Substitutions in a nanobody against a Schleiferia thermophila nucleotidyltransferase-like protein

Target sequence: MIFGISYSIPEVILKLSEINESTALLAGKYHDVQYLCSFFKVKVLYLVGSAARAQHQQGEDFDFLVDFTENNPDERAKLLIALKNQLNSLFNIHIDLYEINDPEVEQPIHHKSEKILIYRK

Starting nanobody (VHH): QVQLQESGGGLVQPGGSLRLSCAASGSISDFDAVGWYRQVPGKERELVATIFSRNKKLFADSARGRFTISRGNAKNTVYLQMNNLKPEDTAVYYCWSFEYSPYDGETWGQGTQVTVSS

Predicted complex (target, then binder):
């Protein structure tokens, strides 16, 4: 635990359960998501987009931002594809998964109120 | 380089069972993850089941409760047992593996057809 600041699995599950029906689905599968993040060497995973703003409607995609502990871009691309495929299998909702540093994605620092921490190594 | 070969597909009536096998050119006990995808023509491949190191298993909702996945500890084989098959299970089933060392990523088999029809 970092001094004075931590996240906990019960706190993430509770938060997800309270936002909307779609994030409650994610809360129900949270331990599987946690396992996948650990397996694929995820450093941090955020839920973003309409689900994070409590505006998600049934049938819309879940949007995630991810960072990996792997520094090689080609290896990160392999991890991204594999993680996306595994996350897609857990839900009946399509998953979009982007790296935090993807130039086609707005930097999350400028949108701090629009993301929910799901996993941190 | 690992190669994966599927077998055990075929034609079966609804409610029936099939056991798919995936044979690897190396030891499957050395893989970080092994599993099965399926693909219906015109649709993306969907993951069906994965078995990870230490026997952690994850299943798609469509497979949960009907399918099981196992590995042969002394053999280079992974099995997908499919029970209570339905017409919507009709697809090409691909064996899939993931490796960290070397960083090869995903490896795919050639596919085996499963057809469930009355």
């Amino acid at each position: 635990m970092i001094f004075g600041i931590s996240y906990s699995i019960p706190e993430v599950i509770l938060k997800l359960s309270e936002i909307n029906e779609s994030t409650a689905l994610l809360a129900g599968k949270y331990h599987d998501v946690q396992y996948l993040c650990s397996f694929f060497k995820v450093k941090v995973l955020y839920l973003v987009g309409s689900a994070a703003r409590a505006q998600h409607q049934q049938g819309e995609d879940f949007d995630f931002l991810v960072d990996f502990t792997e520094n090689n871009p080609d290896e990160r691309a392999k991890l991204l594809i594999a993680l996306k495929n595994q996350l897609n299998s857990l839900f009946n909702i399509h998953i979009d998964l982007y790296e935090i540093n993807d130039p086609e994605v707005e930097q999350p620092i400028h949108h701090k109120s629009e993301k929910i921490l799901i996993y941190r190594k | 380089q690992v190669q994966l070969q599927e077998s055990g597909g075929g034609l079966v009536q609804p409610g029936g069972s099939l056991r798919l096998s995936c044979a690897a050119s190396g030891s499957i006990s050395d893989f970080d993850a092994v599993g099965w995808y399926r693909q219906v023509p015109g649709k993306e491949r969907e993951l069906v089941a994965t078995i990870f190191s230490r026997n952690k298993k994850l299943f798609a909702d469509s497979a949960r409760g009907r399918f099981t996945i196992s590995r042969g500890n002394a053999k280079n084989t992974v099995y997908l047992q499919m029970n209570n098959l339905k017409p919507e299970d009709t697809a090409v089933y691909y064996c899939w593996s993931f490796e960290y060392s070397p960083y090869d990523g995903e490896t795919w088999g050639q596919g085996t057809q499963v057809t469930v029809s009355s």

The site was mostly helical, with the target's Y35, L36, F39 and F40 on one side and its stretch from E75 to L90 on the other. The starting nanobody reached it with all three CDRs and part of its framework. Numbering is sequential along each chain and follows no antibody scheme. All structures and effects here came from prediction, and binding was never measured. Each round was compared with the parent, meaning the best design up to then, and every substitution was in the binder.

1. F52W in CDR2 with F98Y in CDR3 was predicted to weaken binding greatly. In the parent, F52 lay against the target's Y35, L36 and F39, and F98 against its F39, F40 and A82. The variant could not be placed reliably. Both rings grew and gained a polar group, which may have disturbed this hydrophobic packing.

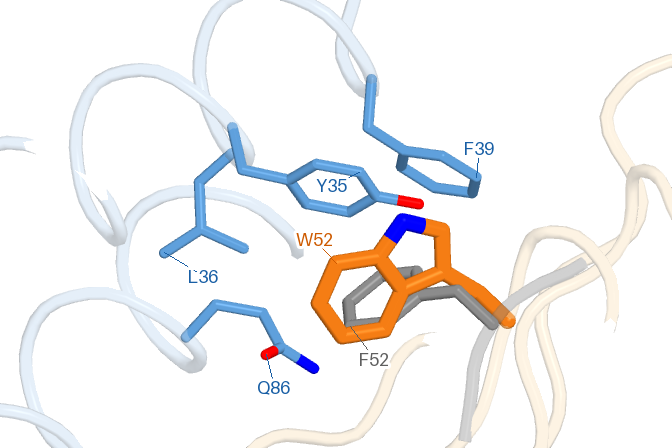
F52W overlaid on the parent's pose near target Y35, L36 and F39, with the old side chain gray, the new one orange and target residues blue. In every panel, a dashed line is a polar contact in that particular model; only those that persist from model to model count as bonds in the text.

2. E106F, alone in CDR3, was computed to be highly unfavorable. The glutamate had rested on the target's A82 and hydrogen-bonded to its N85, whereas the variant had no dependable pose. A phenyl ring cannot make that bond and may have been too bulky here.

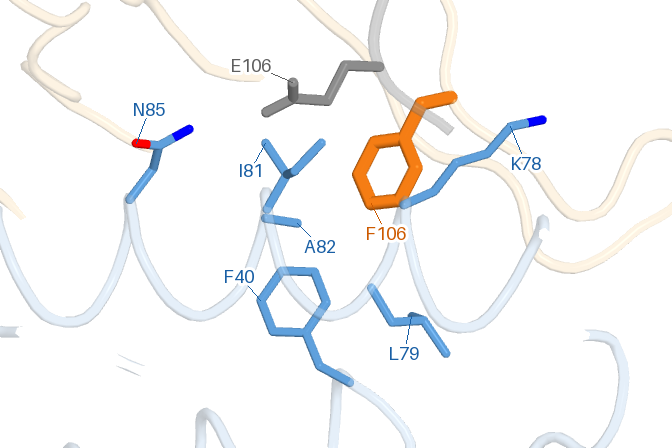
E106F beside target I81, A82 and N85.

3. With R54D in CDR2, predicted affinity rose. The arginine had made no consistent contact, while the aspartate packed against the target's Y35 and hydrogen-bonded to it. A short carboxylate is a good acceptor for a tyrosine hydroxyl, which probably explains the gain. This became the parent.

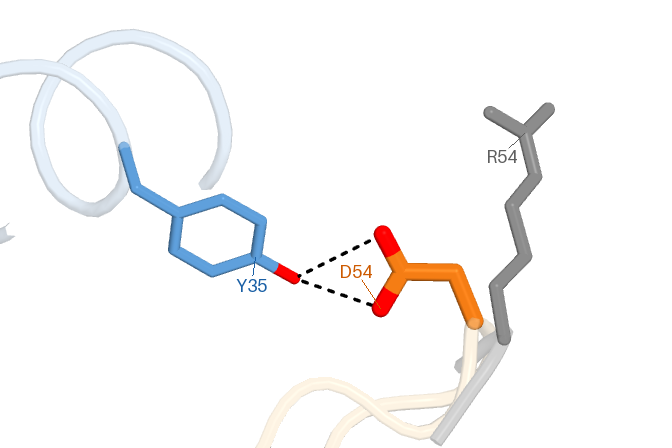
R54D next to target Y35.

4. The CDR2 pair T50F and F59L was predicted to bind far worse. T50 had hydrogen-bonded to the target's Q86, and F59 had no stable contact. No convincing complex emerged. Replacing a small polar interface residue with a ring seems the likelier cause, though the pair was not separated.

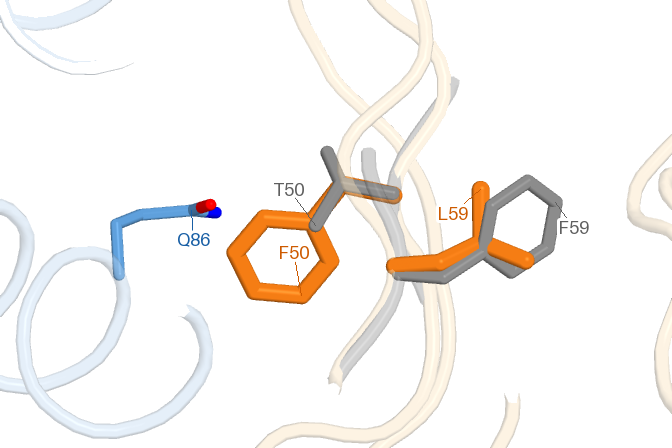
T50F and F59L overlaid on the parent's pose, with target Q86.

5. L58I in CDR2 with D104E in CDR3 was predicted to strengthen binding. I58 touched the target's D32 and L36, just as leucine had. E104 kept a backbone hydrogen bond to the target's K78 and added packing on its E75 and L79. The longer reach may have outweighed sitting near the like charges of target E70 and E75, but neither substitution can be credited alone. Both were carried forward.

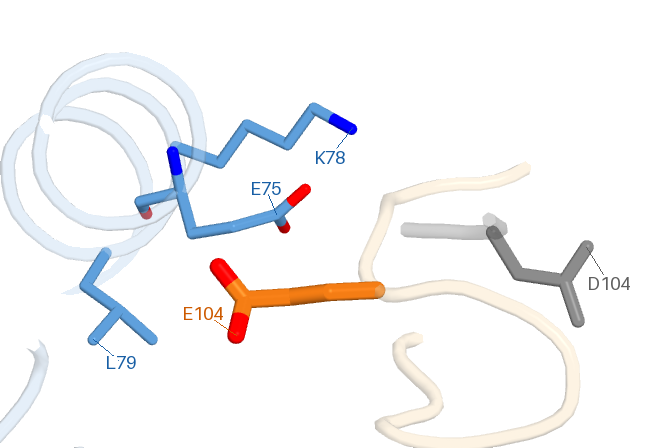
D104E among target E75, K78 and L79.

6. Predicted affinity fell steeply with A33R in CDR1 and F59D in CDR2. A33 had sat against the target's F39, while F59 only grazed its L90. The binding mode became uncertain. Arginine may not have fitted in the alanine's space, or a charge at 59 may have unsettled the nanobody itself.

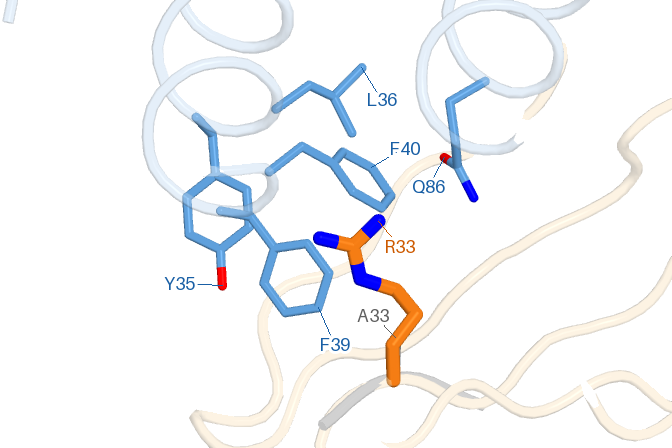
A33R overlaid on the parent's pose near target L36, F39 and F40.

7. D32M in CDR1 plus W96L in CDR3 was computed to be unfavorable. The binder's D32 had packed on the target's F39, and W96 had brushed its Q86, but neither replacement held a contact. The nanobody shifted, with F98 and Y100 losing interactions with target F39 and framework Y37 leaving target N85. The original residues may have helped position their neighbors.

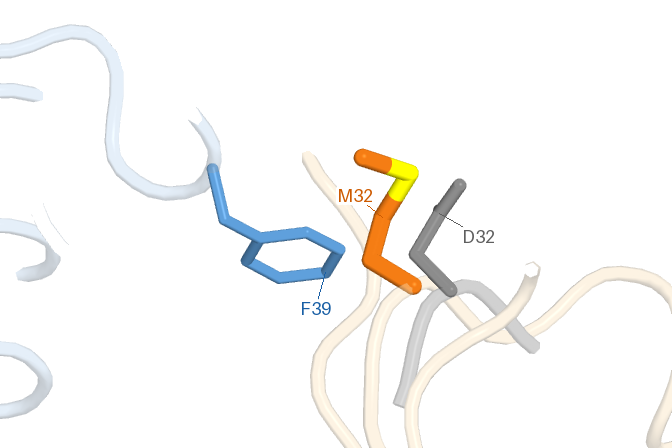
Binder substitution D32M beside target F39.

8. A33S in CDR1 with F52W in CDR2 was predicted to bind more weakly. Serine still touched the target's F39, and tryptophan extended the packing at 52 from target Y35 and F39 to L36, F40 and Q86. Despite other gains, the binder's Y37 lost target N85, and its L47 lost target Q86 and S89. The larger ring may have pushed the framework away.

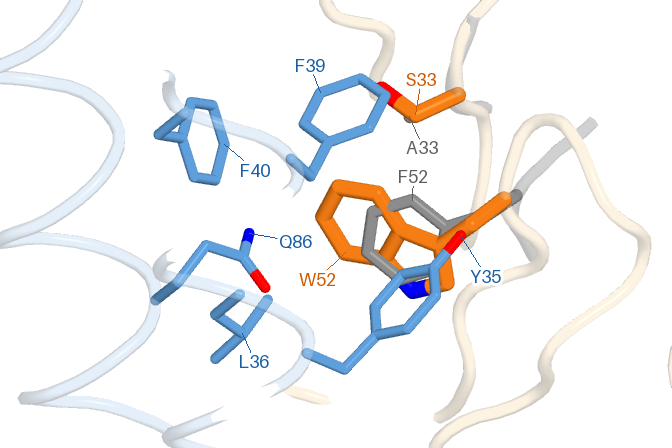
F52W and A33S with target Y35, L36, F39, F40 and Q86.

9. Combining D32I in CDR1 and F52V in CDR2 was predicted to weaken binding severely. Both original residues had touched the target's F39, with F52 also covering its Y35. The variant had no trustworthy pose. Valine probably could not fill the ring's place, although the change at 32 may also have mattered.

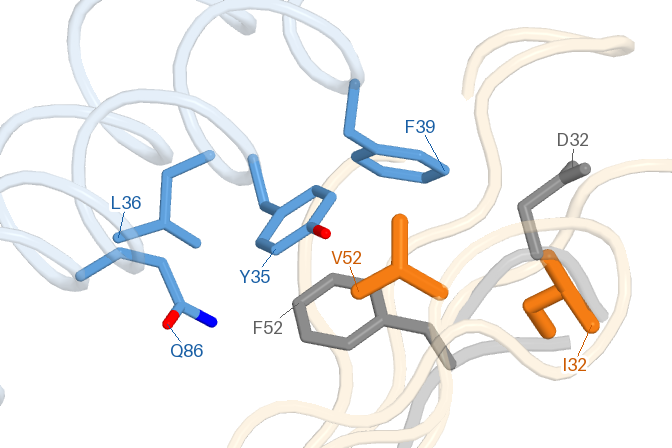
Binder substitutions F52V and D32I near target Y35, L36 and F39.

10. For A33W in CDR1 with E106L in CDR3, predicted affinity dropped sharply. A33 had packed on the target's F39, while E106 in this parent only skimmed its I81, A82 and N85. The complex was too uncertain to read new contacts from. Crowding at 33 is plausible, as is a cost for losing the polar group at 106.

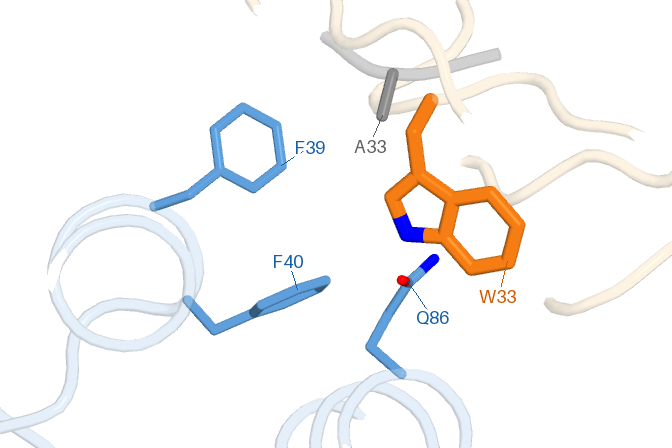
A33W beside target F39, F40 and Q86.

11. D54I in CDR2 with E104K in CDR3 was predicted to bind worse. Isoleucine gave up the hydrogen bond and packing with the target's Y35. Lysine might have suited the nearby acidic residues, yet it hardly reached target K78 and lost the packing on target E75 and L79. The binder's D32 also left target F39. Any relief from repulsion apparently did not cover these losses.

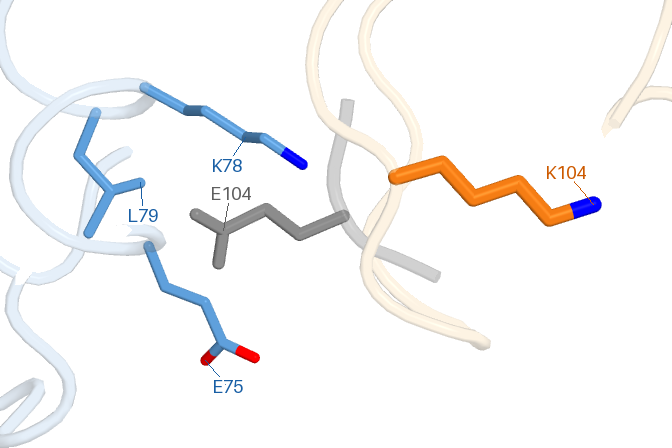
E104K near target E75, K78 and L79.

12. S53N in CDR2 with Y100F in CDR3 left predicted affinity about the same. Neither residue at 53 engaged the target. F100 lost the hydrogen bond to the backbone of target F39 but kept the packing on F39, K41 and L79. The ring seemed to matter more than the hydroxyl, though new contacts from the binder's F98 and E106 may have compensated. The parent was retained.

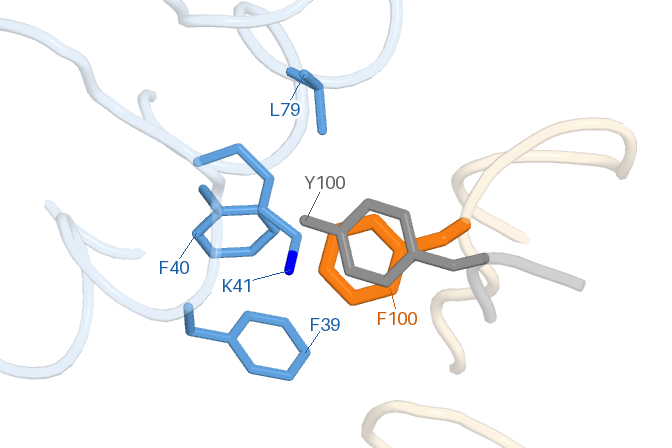
Y100F against target F39, K41 and L79.

13. T50Y in CDR2 with E104L in CDR3 was computed to be strongly unfavorable. Y50 still hydrogen-bonded to the target's Q86, and L104 packed on its E75, K78 and L79 without charge repulsion. Those local contacts do not explain the result. However, the binder's Y37 and L47 lost contacts along target N85, Q86 and S89, suggesting that a ring at 50 wedged the framework off the helix.

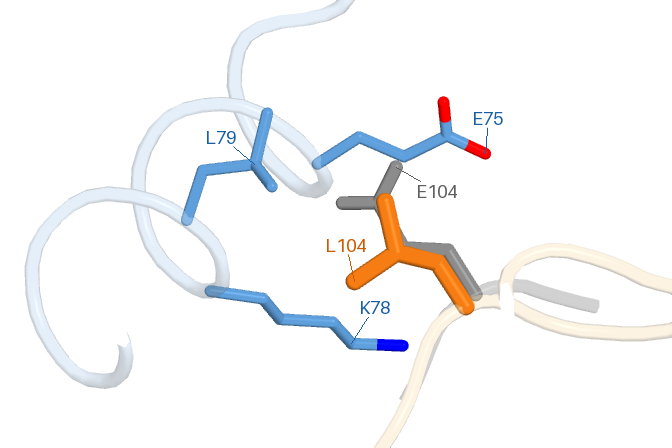
E104L with target E75, K78 and L79.

14. T50H in CDR2 and E104W in CDR3 were together predicted to bind much more weakly. Histidine lost the hydrogen bond to the target's Q86 and made only glancing contact. Tryptophan lay on target K78 and A82, giving up E75, L79 and the backbone bond to K78. The same framework contacts vanished as in round 13, again consistent with too little room at 50.

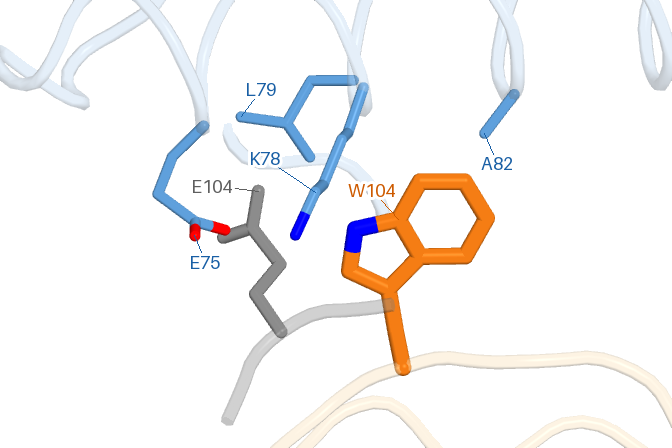
E104W near target E75, K78, L79 and A82.

15. I58L in CDR2 with F98R in CDR3 was predicted to weaken binding drastically. I58 had touched the target's D32 and L36, and F98 its F39, F40 and A82, but the variant found no reliable placement. Leucine had served at 58 in earlier parents, so suspicion falls on putting a charge into the hydrophobic patch around 98.

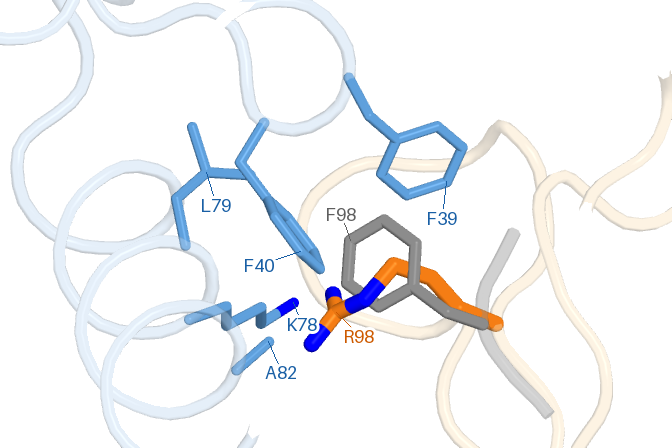
F98R overlaid on the parent's pose near target F39, F40 and A82.

16. F98Y by itself in CDR3 was predicted to bind far worse. Tyrosine touched the same target residues as phenylalanine, F39, F40 and A82, but the binder's Y37, L47 and T50 lost contacts with target N85 and Q86. The added hydroxyl probably fitted this nonpolar space poorly and disturbed the interface nearby. It may have contributed in round 1 too.

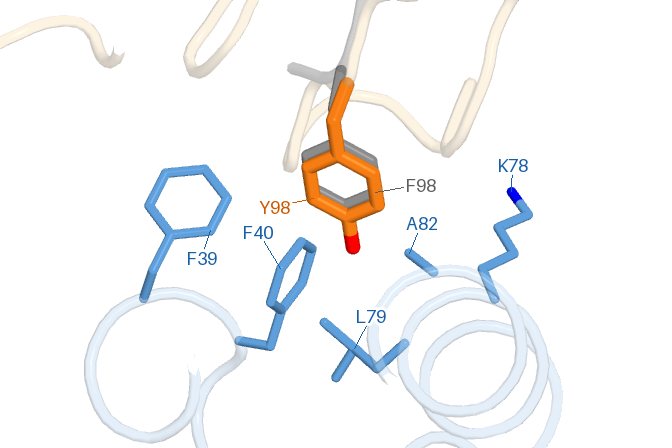
F98Y against target F39, F40 and A82.

17. With F31L in CDR1 and K56Y in CDR2, the nanobody was predicted to bind more tightly. Position 31 had no steady contact before or after. Y56 replaced the lysine's salt bridge to the target's D32 with a hydrogen bond and still packed on target Y35, perhaps better as a ring. The binder's E104 gained packing on target K78, and its E106 bonded to target N85. Y56 is the more obvious contributor, but it was not isolated. Both substitutions were kept.

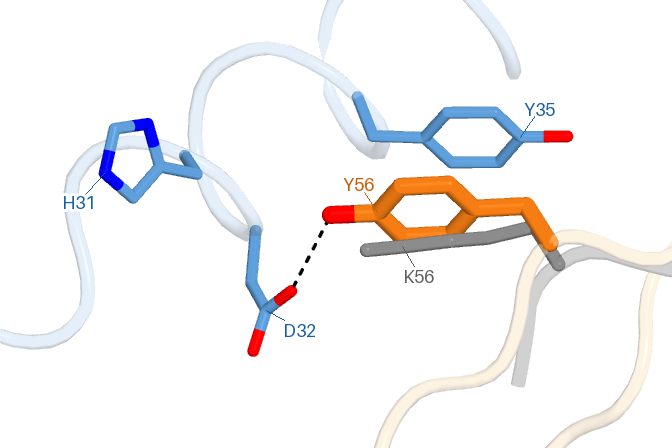
K56Y beside target H31, D32 and Y35.

18. S53N in CDR2 and Y100F in CDR3, repeated on the new parent, were computed to be roughly neutral. N53 stayed out of contact, and F100 again kept its packing while losing the bond to the backbone of target F39. The binder's Y103 took over contacts with target E75 and K78 from E104, suggesting that CDR3 could adjust. The parent did not change.

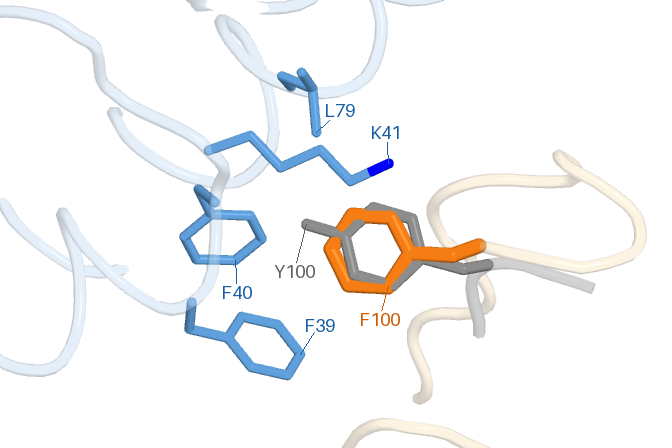
Y100F with target F39, F40, K41 and L79.

19. A33F in CDR1 with I58K in CDR2 made predicted affinity fall substantially. F33 reached the target's F40 as well as F39. K58 stayed on target D32 but left L36 for L90 and hydrogen bonds to Q86 and S89. The pose moved, and framework Y37, E44 and L47 lost contacts with target N85, N88 and S89. The new interactions apparently came at the cost of the overall fit.

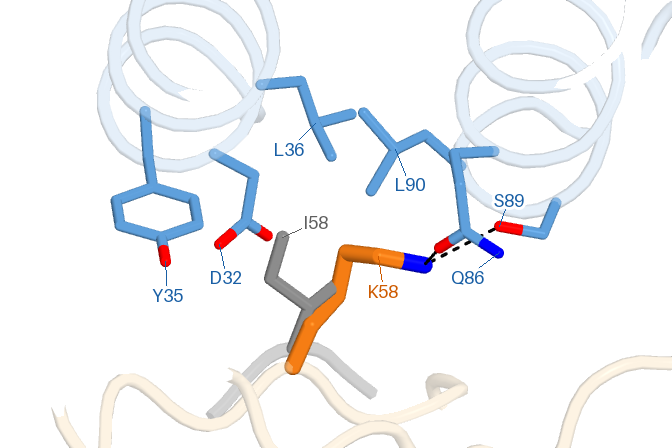
I58K among target D32, L36, Q86, S89 and L90.

The best design came from round 17 and carried F31L, R54D, K56Y, L58I and D104E. It had a confidently modelled interface and was predicted to bind far better than the start.

Final sequence: QVQLQESGGGLVQPGGSLRLSCAASGSISDLDAVGWYRQVPGKERELVATIFSDNYKIFADSARGRFTISRGNAKNTVYLQMNNLKPEDTAVYYCWSFEYSPYEGETWGQGTQVTVSS

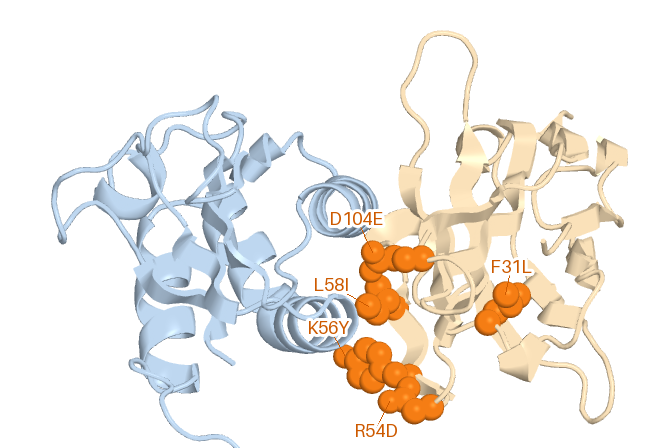
The final complex, with the target pale blue, the binder pale orange and side chains that differ from the start as orange spheres.

For this target, the predictions favored a close hydrophobic fit around its F39, supplied by the binder's F52, F98, a small A33 and an aromatic ring at 100, with the binder's D32 alongside. Position 98 preferred phenylalanine even to tyrosine, whereas 100 accepted either. Around the target's Y35, D32 and L36, they favored a short acceptor at binder position 54, tyrosine at 56 and an aliphatic residue at 58.

On the other side, they favored a small polar T50 facing target Q86, a polar E106 by target N85, and E104 lying along target E75, K78 and L79. The main things to avoid were bulk at binder positions 33 and 50, a resized side chain at 52, polarity at 98 and large hydrophobes at 106, though the evidence for 33, 50 and 52 came only from paired substitutions. Extra local contacts were not favored when they cost the framework's Y37 and L47 their hold on the target helix from N85 to S89.